Tuning an antibody Fv against a rubredoxin

The target is a rubredoxin from Pseudomonadota, possibly one domain of a larger protein. The site lies in its C-terminal half, on two helical stretches and the loop between them, where charged and polar side chains mix with alanines and leucines.

Target sequence: MTTYMNAWQCIGCGKIEGPRPCIGICQDRQVQFVYAAEFDELQAQAQRLQQRAEELEAVLRQLAGTTPRSGEWERSYRALQERARKALATPAGEQA

Starting Fv: VH: QVQLQQPGAELVKPGASVKLSCKASGYTSTVSYMHWVKQRPGRGLEWIGRIRESSGVTKYNEKFKSKATLTVDKPSSTAYMQLSSLTSEDSAVYYCARMDVTIRTSELYWGQGTTLTVSS VL: QAVVTQESALTTSPGETVTLTCRSSTGDLIDLYQVNWVQEKPDHLFTGLIGGNGKRMPGVPARFSGSLIGDKAALTITGAQTEDEAIYFCALWDFTDWVFGGGTKLTVL

Here is the predicted structure of the unmutated complex.
Amino acid sequence: MTTYMNAWQCIGCGKIEGPRPCIGICQDRQVQFVYAAEFDELQAQAQRLQQRAEELEAVLRQLAGTTPRSGEWERSYRALQERARKALATPAGEQA
Amino acid sequence: QVQLQQPGAELVKPGASVKLSCKASGYTSTVSYMHWVKQRPGRGLEWIGRIRESSGVTKYNEKFKSKATLTVDKPSSTAYMQLSSLTSEDSAVYYCARMDVTIRTSELYWGQGTTLTVSS
Amino acid sequence: QAVVTQESALTTSPGETVTLTCRSSTGDLIDLYQVNWVQEKPDHLFTGLIGGNGKRMPGVPARFSGSLIGDKAALTITGAQTEDEAIYFCALWDFTDWVFGGGTKLTVL
Repeated sequence: MTTYMNAWQCIGCGKIEGPRPCIGICQDRQVQFVYAAEFDELQAQAQRLQQRAEELEAVLRQLAGTTPRSGEWERSYRALQERARKALATPAGEQA
Repeated sequence: QVQLQQPGAELVKPGASVKLSCKASGYTSTVSYMHWVKQRPGRGLEWIGRIRESSGVTKYNEKFKSKATLTVDKPSSTAYMQLSSLTSEDSAVYYCARMDVTIRTSELYWGQGTTLTVSS
Repeated sequence: QAVVTQESALTTSPGETVTLTCRSSTGDLIDLYQVNWVQEKPDHLFTGLIGGNGKRMPGVPARFSGSLIGDKAALTITGAQTEDEAIYFCALWDFTDWVFGGGTKLTVL
């Protein structure tokens, strides 16, 4: 879970200060940021999801691009089905 | 009409890093991968890894995971491979090979290769 | 991972038909979508020859064709010419990775 943190930024010089507003004559605006470690974790998660999507896409592209020889359609279907099963794998969760 | 441009040669010292480039021009596919391949005499072709241009997602041959880092710069259509901690074993010809994928086919286009020499 | 096996060398003569084969150790090929053929000529000149599903790459002469013969991918050169003397690699795509065969050296005498 990403936690947004509030901070105050001076409008004039751009200095970012902690969660307390400025006391004085300078003007501040409220900004939000996240910790770098939390951002990095979300970035890693997004990359894993993208990689997963590309793995599934590869199976779909093979299915869409396959032109079996005459008499090989059943064999081709079964081979592509097995590849799809492996690509969807949670191996323990795929038991009939 | 896909064309891949690689520098012809690079000379580097052991222990350094080098960043090899591969600039693509011509046909643009919605699905393209840039593959990198190493060739040494008597060793055949070794697949290093690939990167998908649209996402930057990489996959590496396990042998090269600690050696190579693949990146792309989409605005310039240029792929890069950085090789770190160079040794004489890294002296080779390195090819980029672009795979364009369509519904009906896959097409593999080759660069001319960069000869990397690691020597003091 | 898969091992891709090709003949190490073949010899033919101009005008003859020659067939190069490519077999995966992990099983039979079911189609040509995964199969690419690459030609290496002297000075490490690599040229894509046959793309997925037997598509001839631009500029490749019609004498080159890709097919599936039994459980193997095949590259057939119908009417070989002296300039066809080269090394021919089979490249199999397993959805993410390429696996290259060791190459077949074709000699045309």

Numbering runs sequentially along each chain rather than following an antibody scheme, and residues given without a chain belong to the target. All structures and changes in binding here are computed, and none is measured.

The first step is heavy-chain S55G with light-chain D28S, and the predicted interaction suffers. In the starting design, heavy-chain S55 in CDR-H2 rests on Q50 and hydrogen-bonds to E54, while light-chain D28 in CDR-L1 forms a salt bridge with R75. Glycine cannot make that side-chain bond, and serine has no charge. The variant has no reliable pose, and the loss cannot be assigned to either edit.

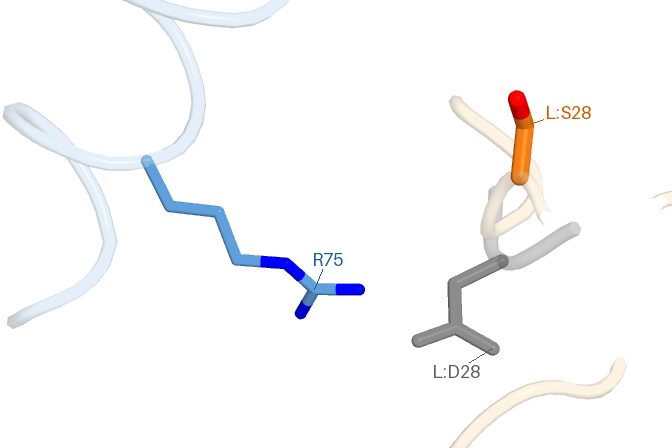
Light-chain D28S near R75, overlaid on the earlier pose, with the old side chain gray, the new one orange and the target's residues blue. In every panel, a dashed line is a polar contact in that particular model; a bond that most other predictions lack is treated as absent in the text.

Heavy-chain R52E with light-chain I30L is predicted to destabilize binding. Heavy-chain R52 lies against E54 and forms salt bridges with both E54 and E57, despite the like charge of R61 nearby. Glutamate would put a third acid beside those two, a plausible reason why no convincing pose emerges. Light-chain I30 only grazes S76, though its edit may contribute.

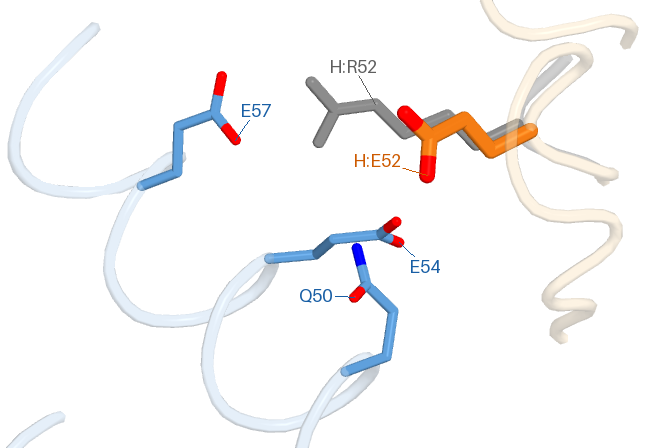
Heavy-chain R52E overlaid on the earlier pose, with Q50, E54 and E57.

Making heavy-chain R52Y alone should weaken binding. Tyrosine can pack and donate a hydrogen bond, but it cannot balance the charge of E54 and E57, and the pose becomes uncertain. With the position isolated, I infer that the arginine's charge and reach matter.

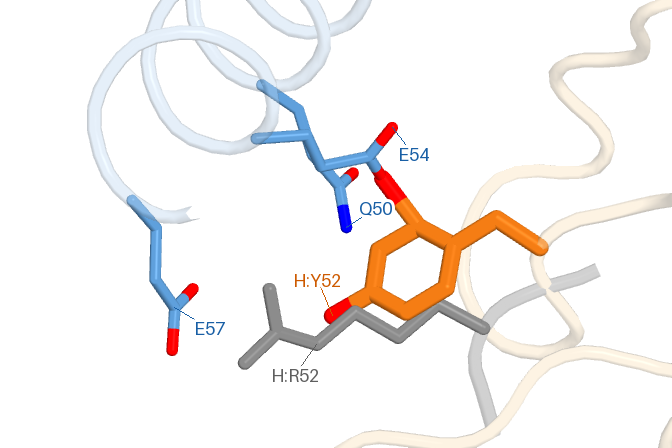
Heavy-chain R52Y with Q50, E54 and E57.

Heavy-chain R52Y with light-chain I30L is computed to be weaker than the running best. Both salt bridges are again forfeited, and swapping one aliphatic side chain for its isomer near S76 does not restore a dependable pose.

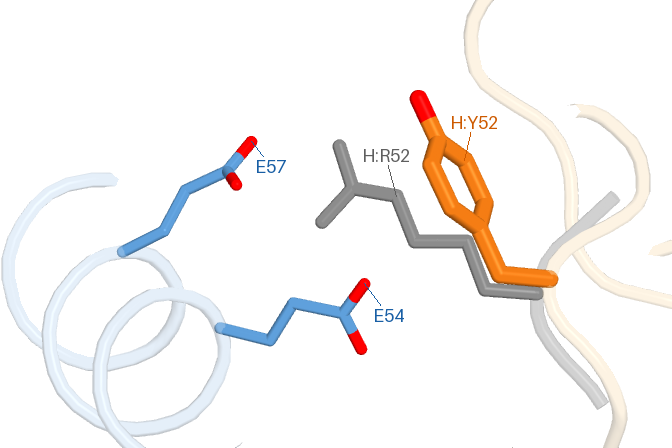
Heavy-chain R52Y overlaid on the earlier pose, beside E54 and E57.

The binder bearing heavy-chain R52Y/T105S is expected to engage the target less tightly than the running best. Heavy-chain T105, in CDR-H3, has no consistent target contact, so trimming it offers no obvious compensation for the arginine. The placement is again unresolved.

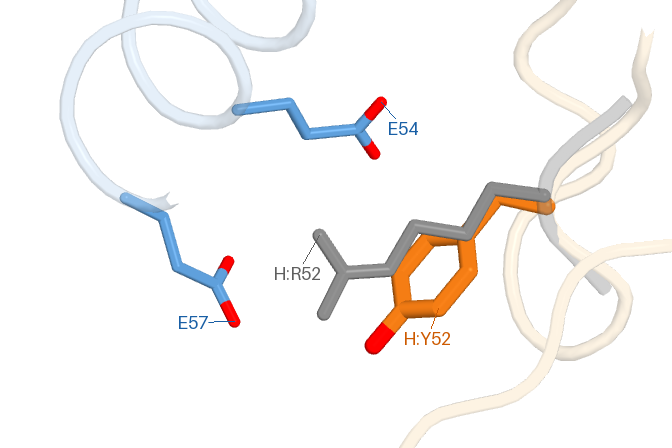
E54 and E57 with heavy-chain R52Y, overlaid on the earlier pose.

With heavy-chain I103Y, the modelled association seems to deteriorate. This CDR-H3 isoleucine just brushes R61, A64 and G65. There may be too little room for an aromatic ring so near the helix, but with no trustworthy pose that is conjecture.

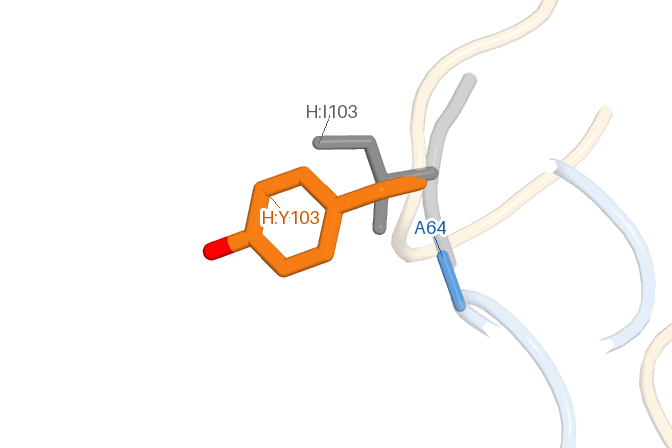
Heavy-chain I103Y beside A64.

Under light-chain I30K/D31E, the predicted interaction suffers. Light-chain D31 packs against T66 and hydrogen-bonds to it, and glutamate's extra methylene could spoil that geometry. The lysine meanwhile brings positive charge toward an arginine-rich surface. Either could be why the Fv finds no settled position.

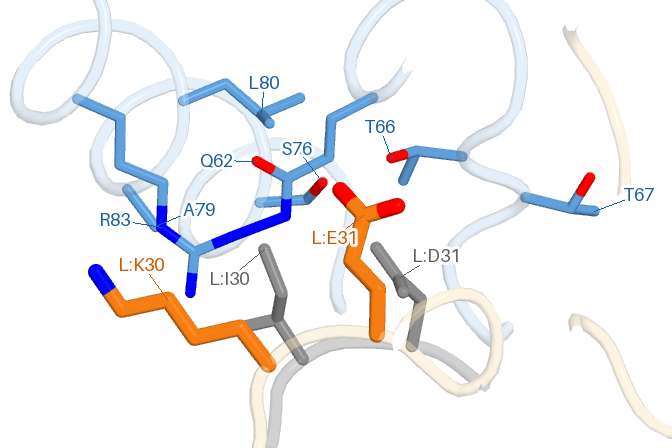
Light-chain I30K/D31E overlaid on the earlier pose, with target residues including Q62, T66, S76 and R83.

Light-chain D31Y/F95W is computed to be destabilizing. Light-chain F95, in CDR-L3, sits against A58, Q62 and R83, and tryptophan needs more space there. Tyrosine also replaces the small acid bonded to T66 with a large ring. Crowding is plausible at both places, but no clear pose is available to confirm it.

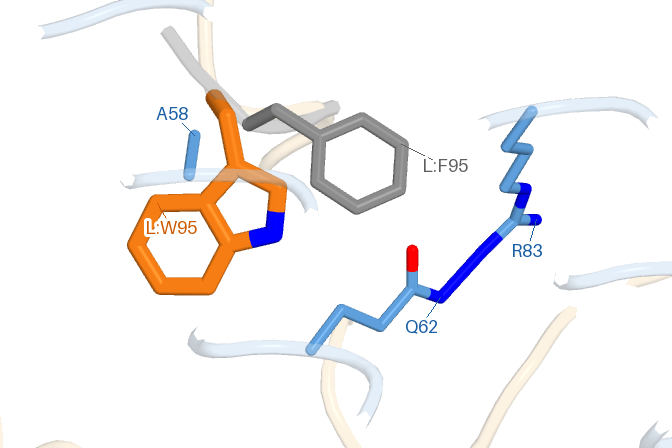
Light-chain F95W overlaid on the earlier pose, with A58, Q62 and R83.

Adding heavy-chain R104D and light-chain L29V should make binding tighter, and this variant becomes the running best. Heavy-chain residue 104 goes from no stable contact to skimming A64 and G65, while the light touch of light-chain residue 29 moves from R69 to R75.

The larger changes come as the pose shifts. Light-chain I30 now packs on R75, and light-chain D31 leaves T66 to lie on P68, bonding to the backbone of R69 and pairing with its charge. Light-chain G70 loses its backbone bond to R69. A more negative Fv may suit this basic region, but the two edits share the credit.

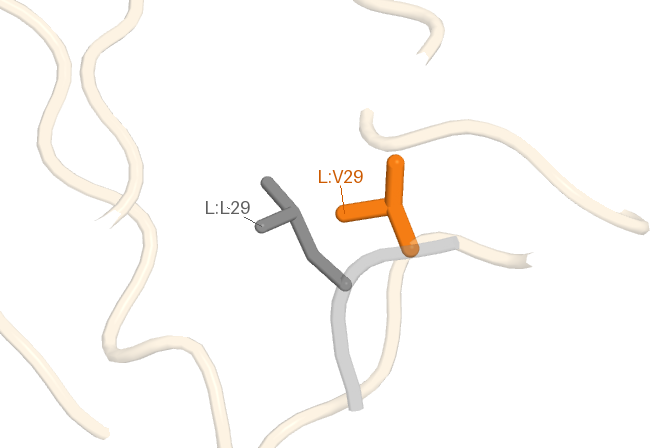
Light-chain L29V, with no target residue close enough to be drawn.

Light-chain G54V/F95L is predicted to be about equivalent to the running best and is not kept. The leucine retains A58 and Q62 and trades R61 for V59, so an aromatic ring seems dispensable. In CDR-L2, the valine loses the glycine's faint touch on R69. Light-chain V29 gains packing on R75 and S76, while the salt bridges from heavy-chain R50 to E54 and light-chain D28 to R75 disappear.

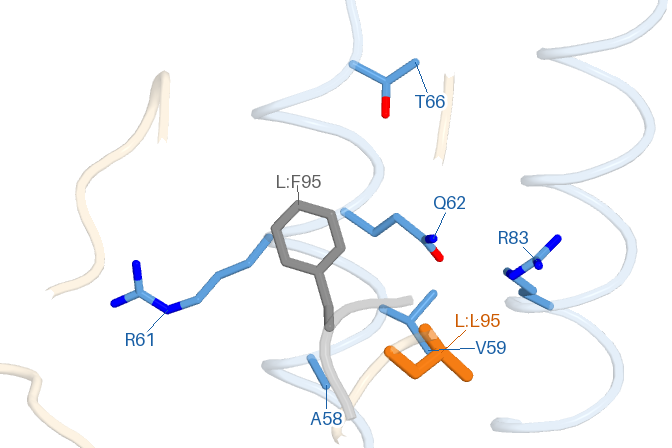
Light-chain F95L among A58, V59, R61, Q62, T66 and R83.

The binder bearing light-chain D28S/D31Y is expected to engage the target far less tightly than the running best. These aspartates pair with R75 and R69 respectively, and both charges go at once, leaving no credible pose. Since the R75 bridge vanished in the previous step at little net cost, I suspect light-chain D31Y more, though it is not isolated.

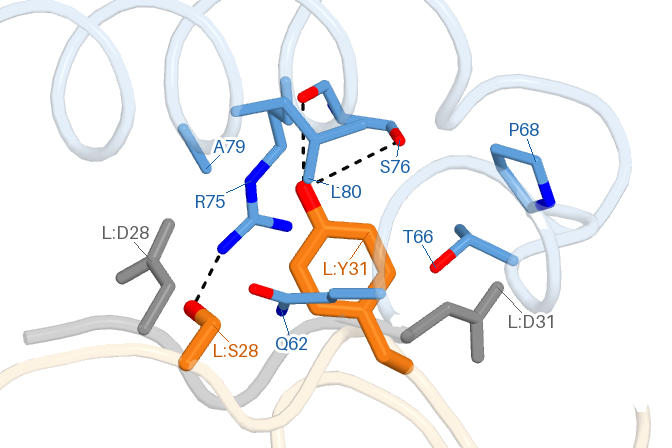
Light-chain D28S/D31Y with target residues including T66, P68 and R75.

With heavy-chain R50K/E53T, the modelled association seems to improve, and both edits are carried forward. The lysine does not keep the arginine's salt bridge to E54, and heavy-chain residue 53 has no steady contact before or after. New hydrogen bonds appear instead from the backbones of light-chain L32 and W93 to S76 and Q62 respectively, and from light-chain Q34 to the backbone of G65, as some other contacts lapse. The effect looks indirect, and the local contacts do not explain it.

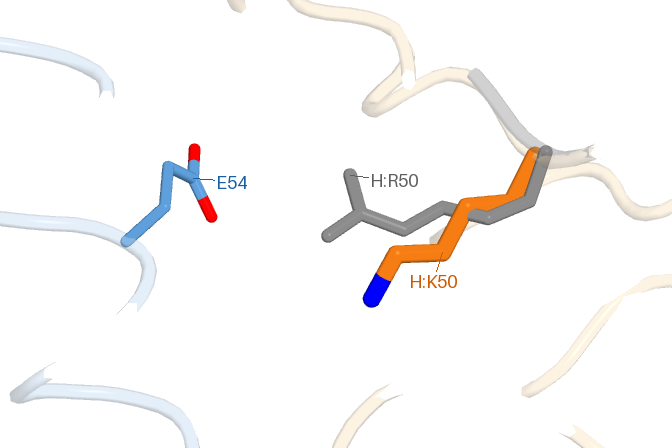
Heavy-chain R50K near E54.

With heavy-chain I103E and light-chain I30S, the predicted interaction suffers. The glutamate only just reaches G65, where the isoleucine had no lasting contact, and the serine still lies against R75. However, the hydrogen bonds from light-chain L32 to S76, light-chain Q34 to G65 and light-chain W93 to Q62 are lost. Replacing two hydrophobic side chains may loosen how the loops sit.

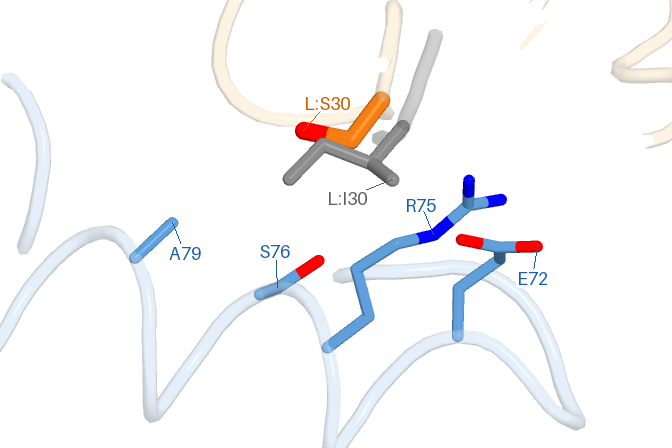
Light-chain I30S with E72, R75, S76 and A79.

Light-chain L32D/F95W is predicted to be strongly destabilizing. Light-chain L32 nestles among Q62, T66, S76, A79 and L80, while light-chain F95 covers A58, V59, Q62, L80 and R83. Together they occupy a fairly nonpolar patch between the helices. Burying a carboxylate there is probably costly, and the indole may not fit. No well-defined pose survives.

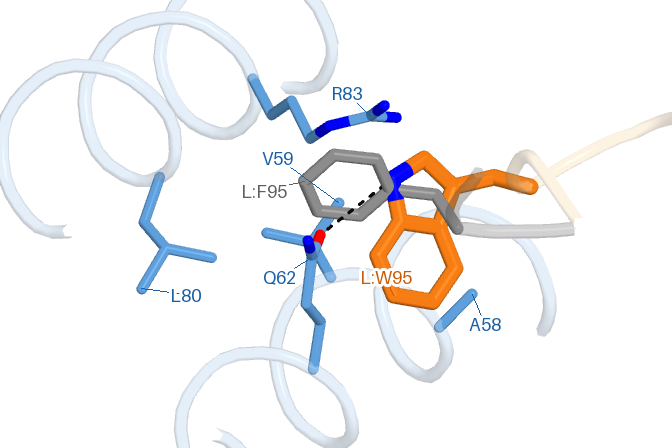
Light-chain F95W with A58, V59, Q62, L80 and R83.

Adding light-chain W98L should make binding much tighter, and it joins the running best. Neither tryptophan nor leucine makes a steady target contact from this CDR-L3 position, yet the pose shifts. Heavy-chain S55 gains packing on Q50, and heavy-chain V57 on Q51 and E54, while light-chain D28 and I30 give up their hold on R75. This part of CDR-L3 usually faces the heavy chain, so a smaller residue may let the domains settle differently against the target.

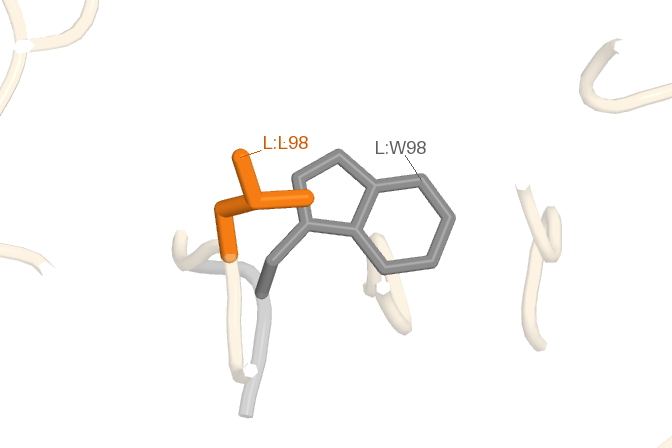
Light-chain W98L, with no target residue near enough to be shown.

Heavy-chain S55L is computed to be roughly equivalent to the running best and is not retained. Leucine gives up the serine's hydrogen bond to E54 and hardly meets Q50. Heavy-chain Y33 now packs against E54 and bonds to it, and the backbone of heavy-chain T58 bonds to Q51, which may compensate.

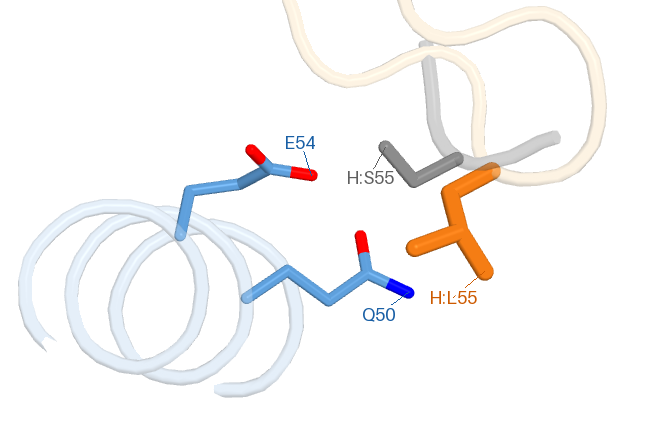
Heavy-chain S55L with Q50 and E54.

The binder bearing light-chain L32G/Y33N is expected to hold the target far less tightly than the running best. Light-chain L32 packs on S76 and L80 and bonds to Q62 through its backbone, whereas light-chain Y33 merely grazes T66. Glycine removes that packing and makes the loop more flexible, the likelier reason why the pose cannot be pinned down, though the tyrosine could also support the loop.

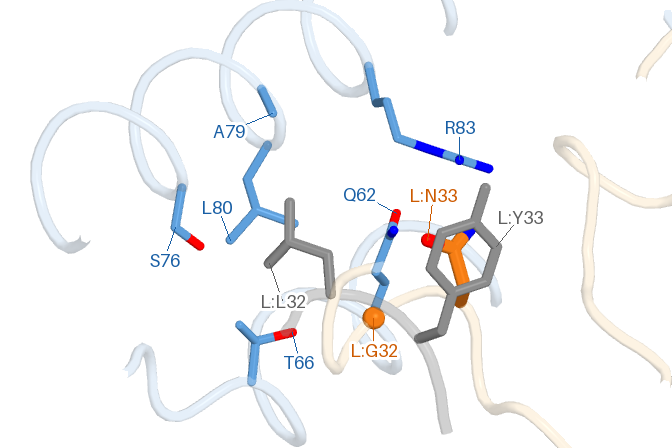
Light-chain L32G/Y33N with Q62, T66, S76, A79, L80 and R83.

With heavy-chain S55N/D104G, the modelled association seems to hold, and the running best stands. Asparagine loses the bond to E54 and only brushes Q50, and heavy-chain Y33 again takes up E54. Glycine skims G65 just as the aspartate did, suggesting that an acid is not essential at heavy-chain position 104.

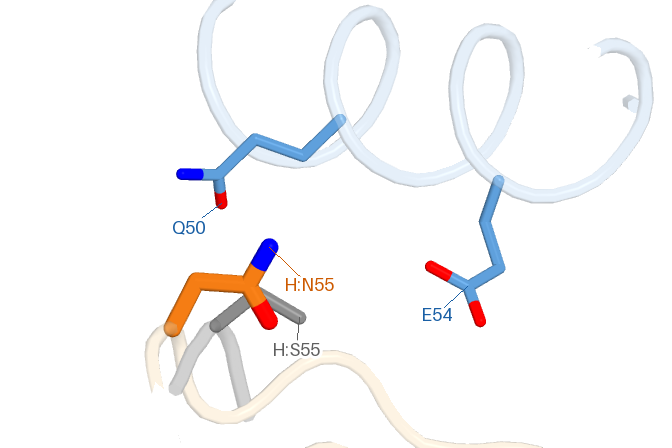
Heavy-chain S55N with Q50 and E54.

The best design overall carries heavy-chain R50K/E53T/R104D and light-chain L29V/W98L. It has a confidently modelled interface and is predicted to bind far better than the start.

Final Fv: VH: QVQLQQPGAELVKPGASVKLSCKASGYTSTVSYMHWVKQRPGRGLEWIGKIRTSSGVTKYNEKFKSKATLTVDKPSSTAYMQLSSLTSEDSAVYYCARMDVTIDTSELYWGQGTTLTVSS VL: QAVVTQESALTTSPGETVTLTCRSSTGDVIDLYQVNWVQEKPDHLFTGLIGGNGKRMPGVPARFSGSLIGDKAALTITGAQTEDEAIYFCALWDFTDLVFGGGTKLTVL

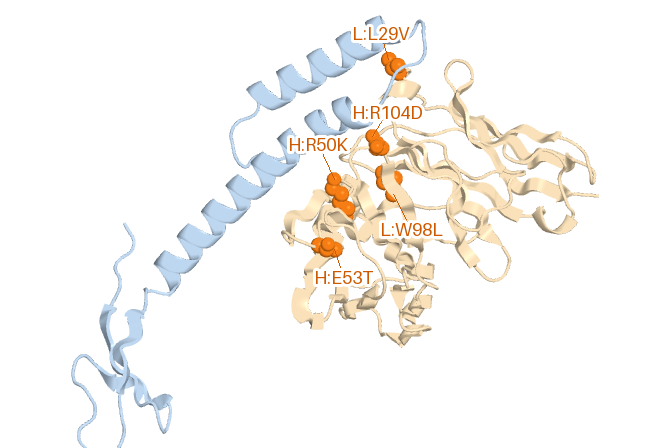
The final complex, with the target pale blue, the binder pale orange and the side chains that differ from the start as orange spheres.

For this target, the predictions favor arginine at heavy-chain position 52, facing E54 and E57, and a short acid at light-chain 31, beside P68 and R69. Between the helices they favor leucine at light-chain 32 against S76 and L80, and phenylalanine or leucine at light-chain 95 against A58 and Q62. These light-chain preferences rest on paired edits. Heavy-chain V57 and V101 add compact packing on Q50, Q51, E54 and R61, while heavy-chain 55 tolerates serine, leucine or asparagine. Behind the interface, leucine is clearly favored over tryptophan at light-chain 98.

The predictions argue against removing the positive charge at heavy-chain 52 or placing tyrosine at heavy-chain 103. Less directly, they also disfavor enlarging light-chain 31, putting aspartate or glycine at light-chain 32, and tryptophan at light-chain 95.